# Nanobody variants against a Fomitopsidaceae DRBM domain-containing protein

Target, a DRBM domain-containing protein from Fomitopsidaceae: MANEGTSALNNYLQSTEKANLLSWDESTSGPRHEPTWTCICKIDGNEYGRGTGPTKQLARNAAASVALERLMQVAAASQSEIAAGDDNDVPGE

Starting nanobody, numbered sequentially rather than by an antibody scheme: EVQLVESGGGLVQPGGSLRLSCAASDYTLSGRLVGWYRQAPGKGREFVAAIFSLGNTLYADSVKGRFTISRDNSKNTVYLQMNSLRAEDTAVYYCAAGAGYYGDLAYWGQGTQVTVSS

Here is the predicted structure of the unmutated complex.
Amino acid sequence: MANEGTSALNNYLQSTEKANLLSWDESTSGPRHEPTWTCICKIDGNEYGRGTGPTKQLARNAAASVALERLMQVAAASQSEIAAGDDNDVPGE
Amino acid sequence: EVQLVESGGGLVQPGGSLRLSCAASDYTLSGRLVGWYRQAPGKGREFVAAIFSLGNTLYADSVKGRFTISRDNSKNTVYLQMNSLRAEDTAVYYCAAGAGYYGDLAYWGQGTQVTVSS
């Protein structure tokens, strides 16, 4: 799971032609010998995910997972709005 | 015509398990984004789990550790194994697949009902 966040996000962004919109803000805090990394994943300049960890890669993976879940939820919402004629509370079939 | 057909839903007691299947016809799921979504009465459609083209997976926080998405390319089928089910998991579950190499989720199944009740 450690590198799945950034790998999954990159794969999704490439498959939807949005890879060029990805950027990162990275910083550290805390004691120099035990820093905490904070990474912010931005899509088209907007924060989509934020994560922390003892290394930059762990913080990036955490941020990427948050961003990707948000992107997947937005995808479902956009589909709902585009198909306004669909009943959102239709019982199962 | 492209069709996604969900199956495996049903009535189950809390703590129980179900395995949902999403089988495709006239569309190859291998190498595609496939996602599971769910919709409870009176609520919007909610992301559950996804498997990406290279096999990486993603889960909503509410199902992590309980649900597992997997793909069997030989059967052109994606599964959602649901363990430790709770009443709040009650919903119609939909699978959805990405269209082409650039599409968002373009193809949706008709859904299968999962009801978790004692």
């Amino acid at each position: 799971m450690a590198n799945e966040g950034t790998s999954a996000l990159n794969n999704y962004l490439q498959s939807t032609e949005k890879a060029n919109l990805l950027s990162w803000d990275e910083s550290t805090s805390g004691p120099r010998h035990e820093p905490t990394w904070t990474c912010i994943c931005k899509i088209d300049g907007n924060e989509y995910g934020r994560g922390t960890g003892p290394t930059k890669q762990l913080a990036r993976n955490a941020a990427a997972s948050v961003a990707l879940e948000r992107l997947m939820q937005v995808a479902a919402a956009s589909q709902s709005e585009i198909a306004a004629g669909d009943d959102n509370d239709v019982p199962g079939e | 015509e492209v069709q996604l057909v969900e199956s495996g839903g049903g009535l189950v007691q809390p703590g129980g398990s179900l395995r949902l299947s999403c089988a495709a016809s006239d569309y190859t799921l291998s190498g595609r984004l496939v996602g599971w979504y769910r919709q409870a009465p009176g609520k919007g459609r909610e992301f559950v789990a996804a498997i990406f083209s290279l096999g990486n997976t993603l889960y909503a926080d509410s199902v992590k550790g309980r649900f597992t998405i997997s793909r069997d390319n030989s059967k052109n089928t994606v599964y959602l194994q649901m363990n430790s089910l709770r009443a709040e998991d009650t919903a119609v579950y939909y699978c959805a697949a990405g269209a082409g190499y650039y599409g968002d989720l373009a193809y949706w199944g008709q859904g299968t009902q999962v009801t978790v009740s004692s």

All structures and binding changes described here are computational predictions, not experimental observations.

## Variant 1

The starting nanobody, the first incumbent, had no reliable placement on the target, so its residues had no assignable contacts. Two CDR2 mutations were made, Ala50 to Arg and Ser53 to Thr. Predicted affinity fell. The variant's placement was also uncertain, leaving no structural explanation.

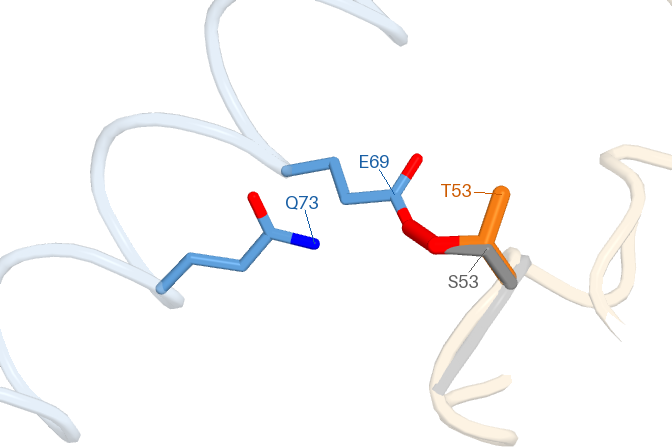
Ser53 to Thr near target Glu69 and Gln73, with the old binder overlaid on the new pose, the old side chain gray, the new one orange and target residues blue. In every panel, a dashed line is a polar contact in that particular model; the description keeps to bonds found in a majority of the models.

## Variant 2

Phe52 to Val and Leu54 to Gln removed an aromatic ring from CDR2 and made a nearby position polar. Neither original residue had a known partner. The variant was a poorer predicted binder, and its position on the target remained unresolved.

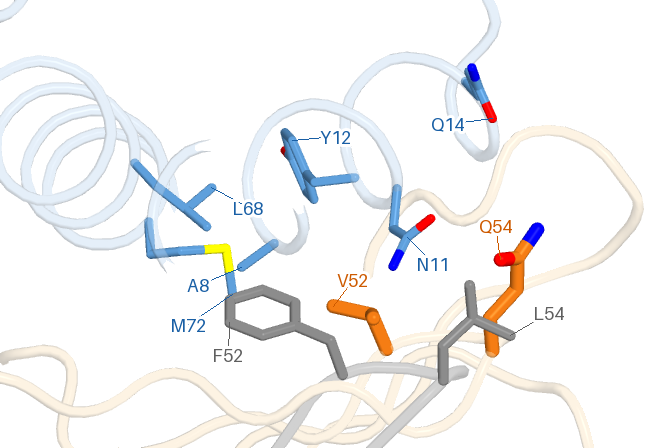
Phe52 to Val and Leu54 to Gln, with target Asn11, Tyr12 and Met72.

## Variant 3

Phe52 to Tyr in CDR2 and Leu105 to Ser in CDR3 each introduced a hydroxyl where the side chain had been nonpolar, with contacts unknown. The modelled interaction got weaker. No dependable pose emerged to show why.

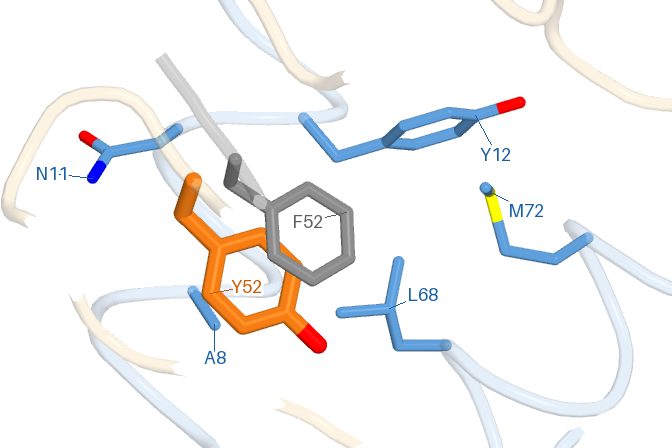
Phe52 to Tyr, with target Tyr12, Leu68 and Met72.

## Variant 4

Leu54 to Pro constrained the CDR2 backbone, while Tyr102 to Asn shrank a CDR3 side chain. Again, the original residues had no established partners. Predicted affinity was essentially unchanged, the binding geometry stayed uncertain, and the starting design remained the incumbent.

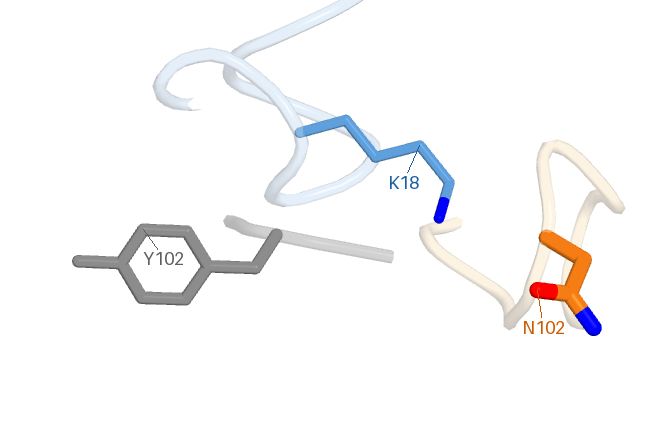
Tyr102 to Asn near target Lys18, with the old binder overlaid on the new pose.

## Variant 5

Leu54 to Asp and Thr57 to Ile added a negative charge and a hydrophobic side chain to the still unplaced CDR2. This variant was expected to be a weaker binder. It too lacked a trustworthy pose from which to read a cause.

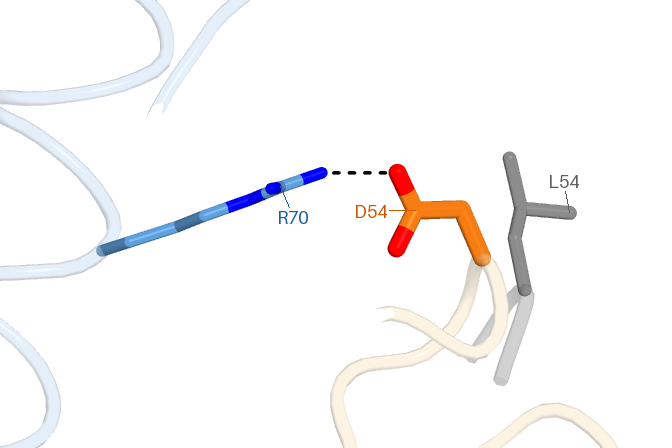
Leu54 to Asp near target Arg70, with the old binder overlaid on the new pose.

## Variant 6

Tyr102 to Asn was paired with Asp104 to Glu, both at CDR3 positions without assigned contacts. Predicted affinity rose, and the variant became the incumbent.

The nanobody now had a credible pose, in which Asn102 grazed target Thr16 and Glu104 had no persistent partner. So little contact does not explain the gain. Asn102 had brought no net benefit alongside Pro54, and neither mutation was tested alone.

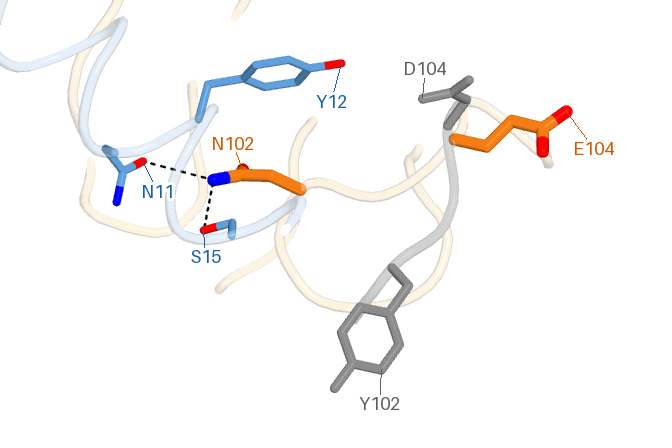
Tyr102 to Asn and Asp104 to Glu, with target Asn11, Tyr12 and Ser15 and the old binder overlaid on the new pose.

## Variant 7

The mutations were Phe52 to Leu and Leu54 to Ile. Phe52 had rested against target Tyr12, Leu68 and Met72, and Leu54 against target Asn11. The modelled interaction weakened, and the pose became unreliable. Altered CDR2 packing may have unsettled the complex, but the two effects could not be separated.

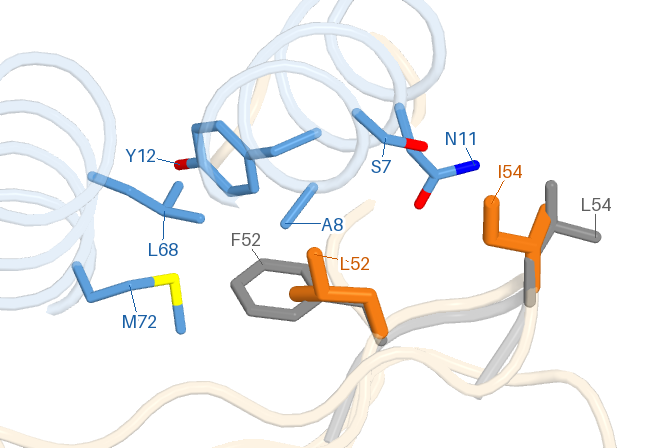
Phe52 to Leu and Leu54 to Ile, with target Asn11, Tyr12, Leu68 and Met72.

## Variant 8

Leu58 to Tyr in CDR2 and Asn102 to Trp in CDR3 introduced larger aromatic side chains. Leu58 had packed against target Leu68 and Glu69, while Asn102 had only brushed target Thr16. Predicted affinity fell sharply, and the placement was no longer dependable. Possibly the tyrosine hydroxyl was poorly accommodated, or tryptophan was too bulky.

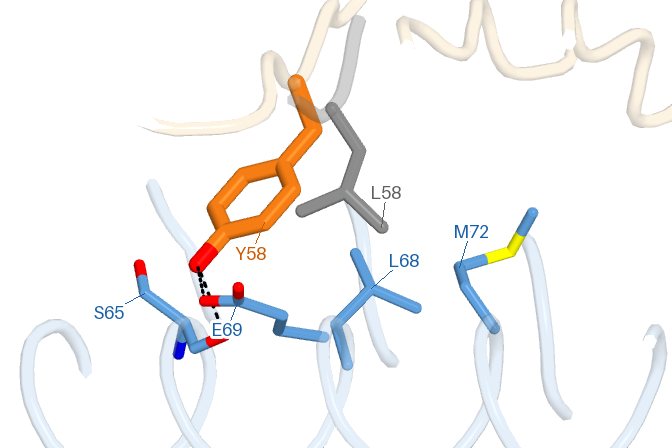
Leu58 to Tyr, with target Ser65, Leu68, Glu69 and Met72.

## Variant 9

Leu54 to Gly and Leu105 to Val trimmed two side chains. Leu54 had lain against target Asn11, and Leu105 had skimmed target Ala75 and Gln79. Predicted affinity held about level, so the incumbent stayed.

Gly54 kept only marginal contact with target Asn11, Val105 retained the old light contacts, and nanobody Phe52 gained packing on target Ala8. Neither leucine appeared essential in this pose.

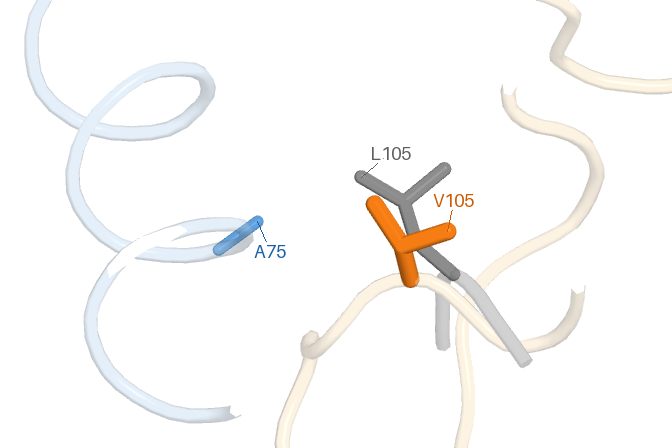
Leu105 to Val, with target Ala75.

## Variant 10

Leu58 to Phe was combined with Tyr101 to Arg in CDR3. Leu58 had sat on target Leu68 and Glu69, and Tyr101 had just reached target Ser15. The variant was a much better predicted binder and took over as incumbent.

Phe58 extended the packing to target Ser65, and Arg101 lay against target Glu17. Nanobody Phe52 also gained target Ala8, while framework Arg45 and Trp108 met target Ile82. A nonpolar ring plausibly covered the helix more fully, and arginine may have suited its acidic neighbor, but their contributions were not isolated.

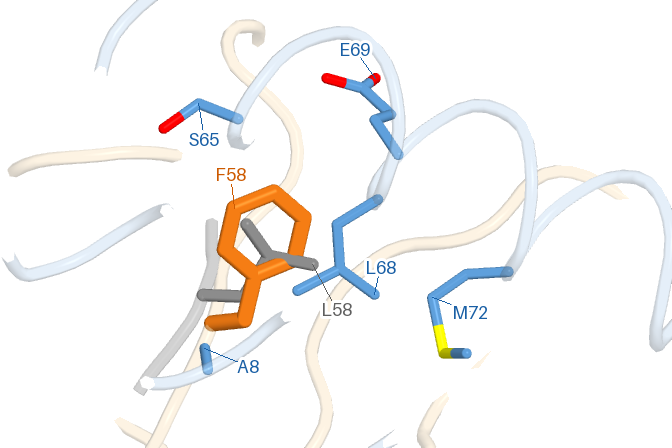
Leu58 to Phe, with target Ser65, Leu68, Glu69 and Met72.

## Variant 11

Phe52 to Leu returned, now with Leu54 to Lys. Phe52 had contacted target Ala8, Tyr12, Leu68 and Met72. Leu54 had packed against target Asn11 and hydrogen-bonded to it through the backbone. The modelled interaction was about as strong as before, and the incumbent was retained.

Leu52 touched target Ala8 and Asn11, while Lys54 packed on Asn11 and hydrogen-bonded to target Gln14. Nanobody Ala50 reached target Met72, and nanobody Asn56 traded packing on target Ala8 for a hydrogen bond to Asn11. The framework contacts with target Ile82 disappeared. Gains and losses apparently balanced.

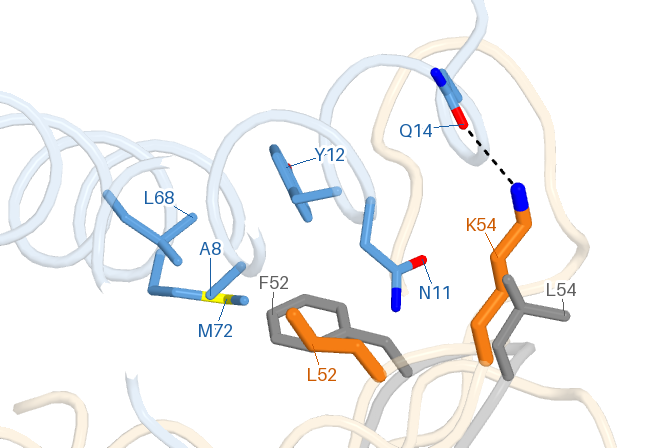
Phe52 to Leu and Leu54 to Lys, with target Ala8, Asn11, Tyr12 and Gln14.

## Variant 12

Ser53 to Gly removed a side chain at a position hydrogen-bonded to target Asn11. Phe58 to Tyr added a hydroxyl to the ring lying on target Ser65, Leu68 and Glu69. The variant was expected to be a far weaker binder, and it had no reliable pose.

Tyr58 had now accompanied a large predicted loss twice, suggesting that the site disfavors the hydroxyl. A more flexible CDR2 could also have contributed.

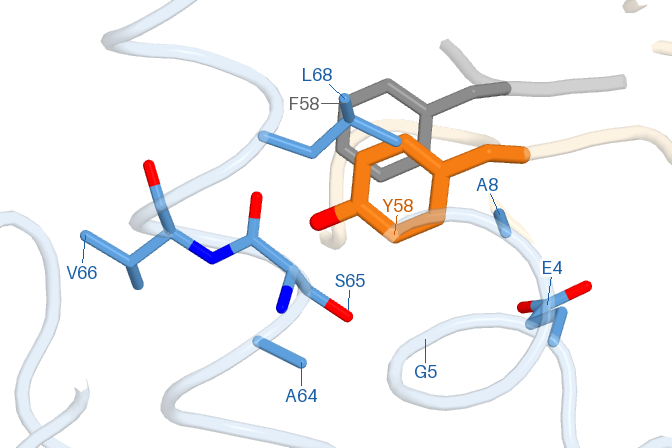
Phe58 to Tyr, with target Ala8, Ser65 and Leu68.

## Variant 13

The mutations were Ser53 to His, Asn56 to His, Glu104 to His and Leu105 to His. On the target, Ser53 had hydrogen-bonded to Asn11, Asn56 had packed on Ala8, Glu104 had grazed Gln79 and Leu105 had rested on Ala75. Predicted affinity fell.

The pose moved. His53 met target Ser15, His56 met target Ser7, Ala8 and Asn11, and His104 hydrogen-bonded to target Ser78, while His105 kept little contact with target Ala75. The framework lost its packing on target Met72 and Ile82, which may have outweighed the new contacts.

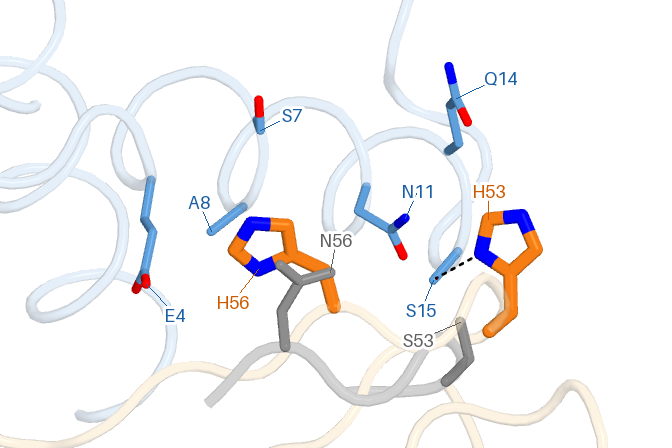
Asn56 to His and Ser53 to His, with target Ser7, Ala8, Asn11 and Ser15.

## Variant 14

Phe58 to His and Arg101 to Asn replaced residues that had packed on target Ser65, Leu68 and Glu69, and on target Glu17, respectively. The modelled interaction got much weaker.

In a shifted pose, His58 retained only target Leu68, Asn101 scarcely reached target Glu17, and the framework left target Ile82. A smaller, more polar ring probably covered the helix less well, although the shortened, uncharged residue 101 could share responsibility.

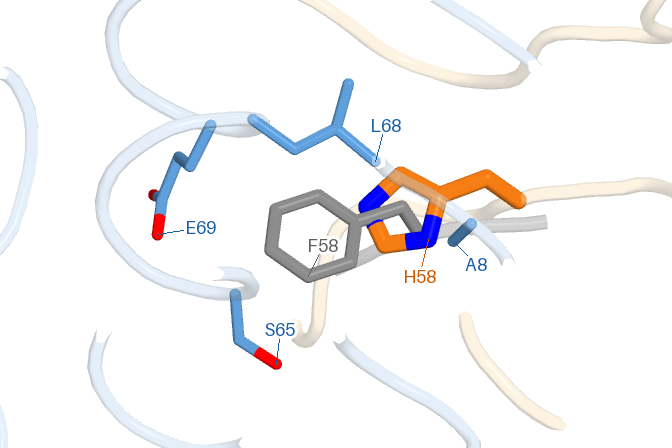
Phe58 to His, with target Ser65, Leu68 and Glu69.

## Variant 15

This variant combined Phe52 to Leu, Ser53 to His, Leu54 to Lys and Glu104 to Val. Phe52 had packed on target Ala8, Tyr12, Leu68 and Met72. Ser53 and Leu54 had hydrogen-bonded to target Asn11, and Glu104 had brushed target Gln79. The result was a better predicted binder and the new incumbent.

Leu52 kept target Tyr12 and Met72, and His53 packed on target Tyr12 and Ser15. Lys54 and Val104 made only glancing contacts. Nanobody Phe58 gained target Met72, while nanobody Leu105 gained target Ala76 and a backbone-to-backbone hydrogen bond with target Ala75. Nanobody Leu33, Arg45 and Asn56 lost some packing. Since the CDR2 mutations had brought no gain in earlier combinations, the benefit may have come from this set reseating the nanobody.

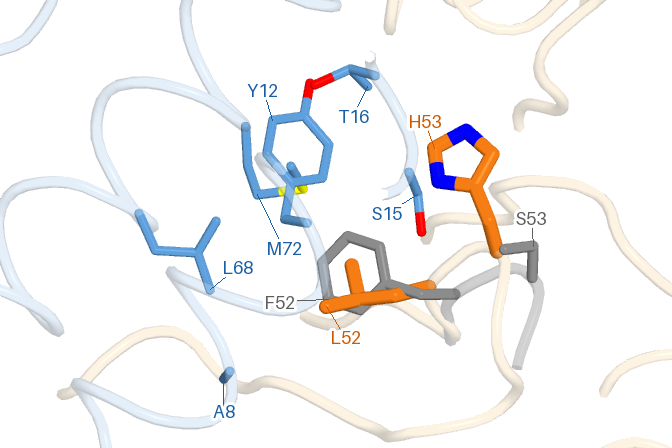
Phe52 to Leu and Ser53 to His, with target Tyr12, Ser15 and Met72 and the old binder overlaid on the new pose.

## Variant 16

Leu33 to Ser in CDR1 accompanied Val104 to Leu. Leu33 had packed on target Met72, and Val104 had lightly touched target Ala75, Gln79 and Ile82. Predicted affinity dropped steeply.

Ser33 only grazed target Ser15, while Leu104 packed on target Ala75 and Ser78. Nanobody His53 traded target Tyr12 for Asn11, Leu52 lost target Met72, and Leu105 lost target Ala76. Reduced hydrophobic cover over Met72 was a likely cause, though the larger residue 104 may also have disturbed the fit.

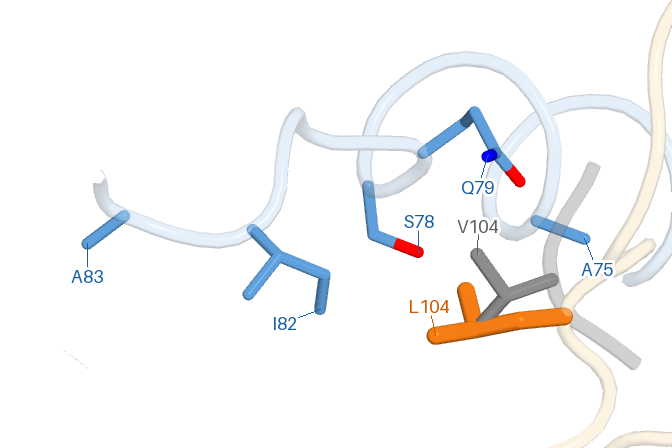
Val104 to Leu, with target Ala75, Ser78, Gln79 and Ile82.

## Variant 17

The mutations were Lys54 to Asp, Asn56 to Tyr, Thr57 to Ile and Gly100 to Ile. Lys54 had skimmed target Asn11 and Ser15, Asn56 had skimmed target Ala8 and Asn11, and the others had no lasting contacts. The variant was a much poorer predicted binder.

Asp54 hydrogen-bonded to target Asn11, Tyr56 packed on target Glu4 and Ala8, Ile100 brushed target Thr16, and Ile57 remained free. However, the pose shifted, separating nanobody His53 from target Tyr12 and Leu105 from target Ala76. The added bulk may have displaced more useful packing.

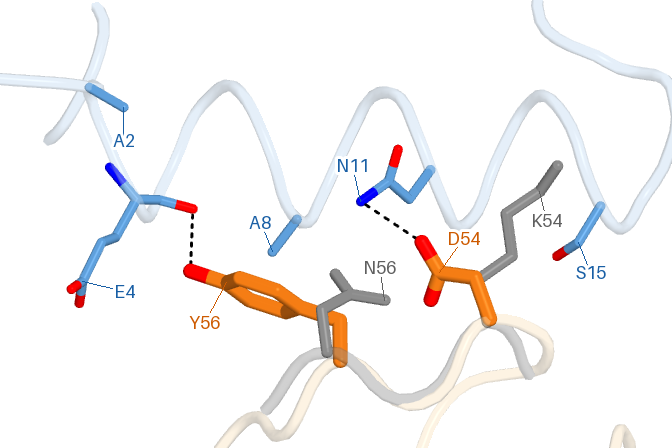
Asn56 to Tyr and Lys54 to Asp, with target Glu4, Ala8 and Asn11.

## Variant 18

Phe58 to Trp enlarged the ring covering target Ser65, Leu68, Glu69 and Met72, while Tyr107 to Arg altered a CDR3 residue without a steady partner. The modelled interaction got weaker.

Trp58 reached target Gly5 and Ala8 but left Glu69 and Met72. Arg107 barely reached target Asp87. Nanobody Arg101 regained target Glu17, while Leu105 lost target Ala76. The indole may have been too large to sit as phenylalanine had.

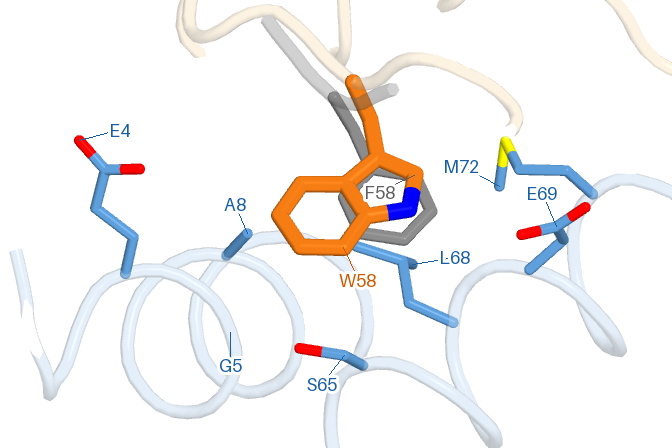
Phe58 to Trp, with target Gly5, Ala8, Ser65, Leu68 and Met72.

## Variant 19

Asn56 to Gln and Thr57 to Lys lengthened adjacent CDR2 side chains. Asn56 had only grazed target Ala8 and Asn11, and Thr57 had no regular partner. Predicted affinity rose, and both mutations were kept.

Gln56 hydrogen-bonded to target Ser7 and Asn11 and packed on Ala8, while Lys57 made no lasting contact. Glutamine's extra methylene probably brought its amide within reach, although an indirect effect of Lys57 could not be excluded.

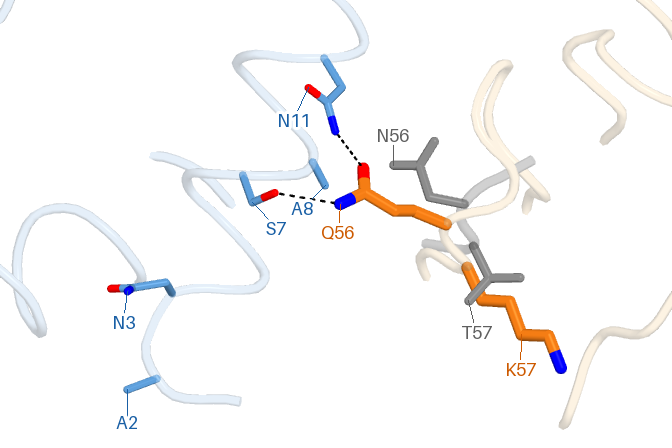
Asn56 to Gln and Thr57 to Lys, with target Ser7, Ala8 and Asn11.

## The resulting design

Variant 19 was the best design overall, with a confidently modelled interface and much higher predicted affinity than the start. It carried the mutations accumulated in variants 6, 10, 15 and 19.

Its sequence: EVQLVESGGGLVQPGGSLRLSCAASDYTLSGRLVGWYRQAPGKGREFVAAILHKGQKFYADSVKGRFTISRDNSKNTVYLQMNSLRAEDTAVYYCAAGAGRNGVLAYWGQGTQVTVSS

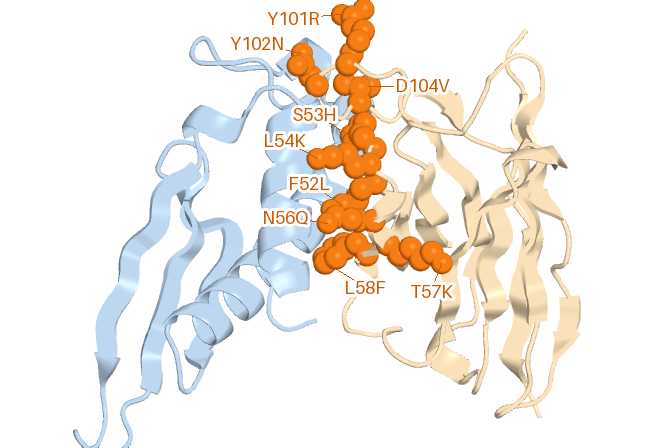
The final complex, with the target pale blue, the nanobody pale orange and side chains that differ from the start as orange spheres.

## What the predictions favored

The predictions favored nonpolar cover over the target helix bearing Leu68, Met72 and Ala76. Target Met72 was central, contacted by nanobody Leu52, Phe58 and framework Tyr37 and Phe47. Target Ala75 and Ala76 were covered by nanobody Leu105, with Tyr37 and Trp108 also on Ala76. The framework added hydrogen bonds involving backbone atoms, from Tyr37 to target Met72, Arg45 and Phe47 to target Gln73, and Asp61 to target Glu69.

Nanobody position 58 showed the clearest preference, for phenylalanine. Tyrosine, histidine and tryptophan all accompanied weaker predicted binding, though always alongside another mutation.

The target helix running from Ser7 to Ser15 suited a more polar CDR2 surface, with Gln56 hydrogen-bonding to target Ser7 and Asn11, His53 lying on target Tyr12 and Ser15, and Lys54 on target Asn11. Nanobody positions 52 and 53 depended on context, while position 54 tolerated several side chains. Lys57, Arg101, Asn102 and Val104 were carried along without prominent final contacts.

The predictions argued against rings at nanobody position 56, polar replacements for Leu33 or Leu105, and new peripheral contacts gained at the expense of packing on target Met72 and Ala76.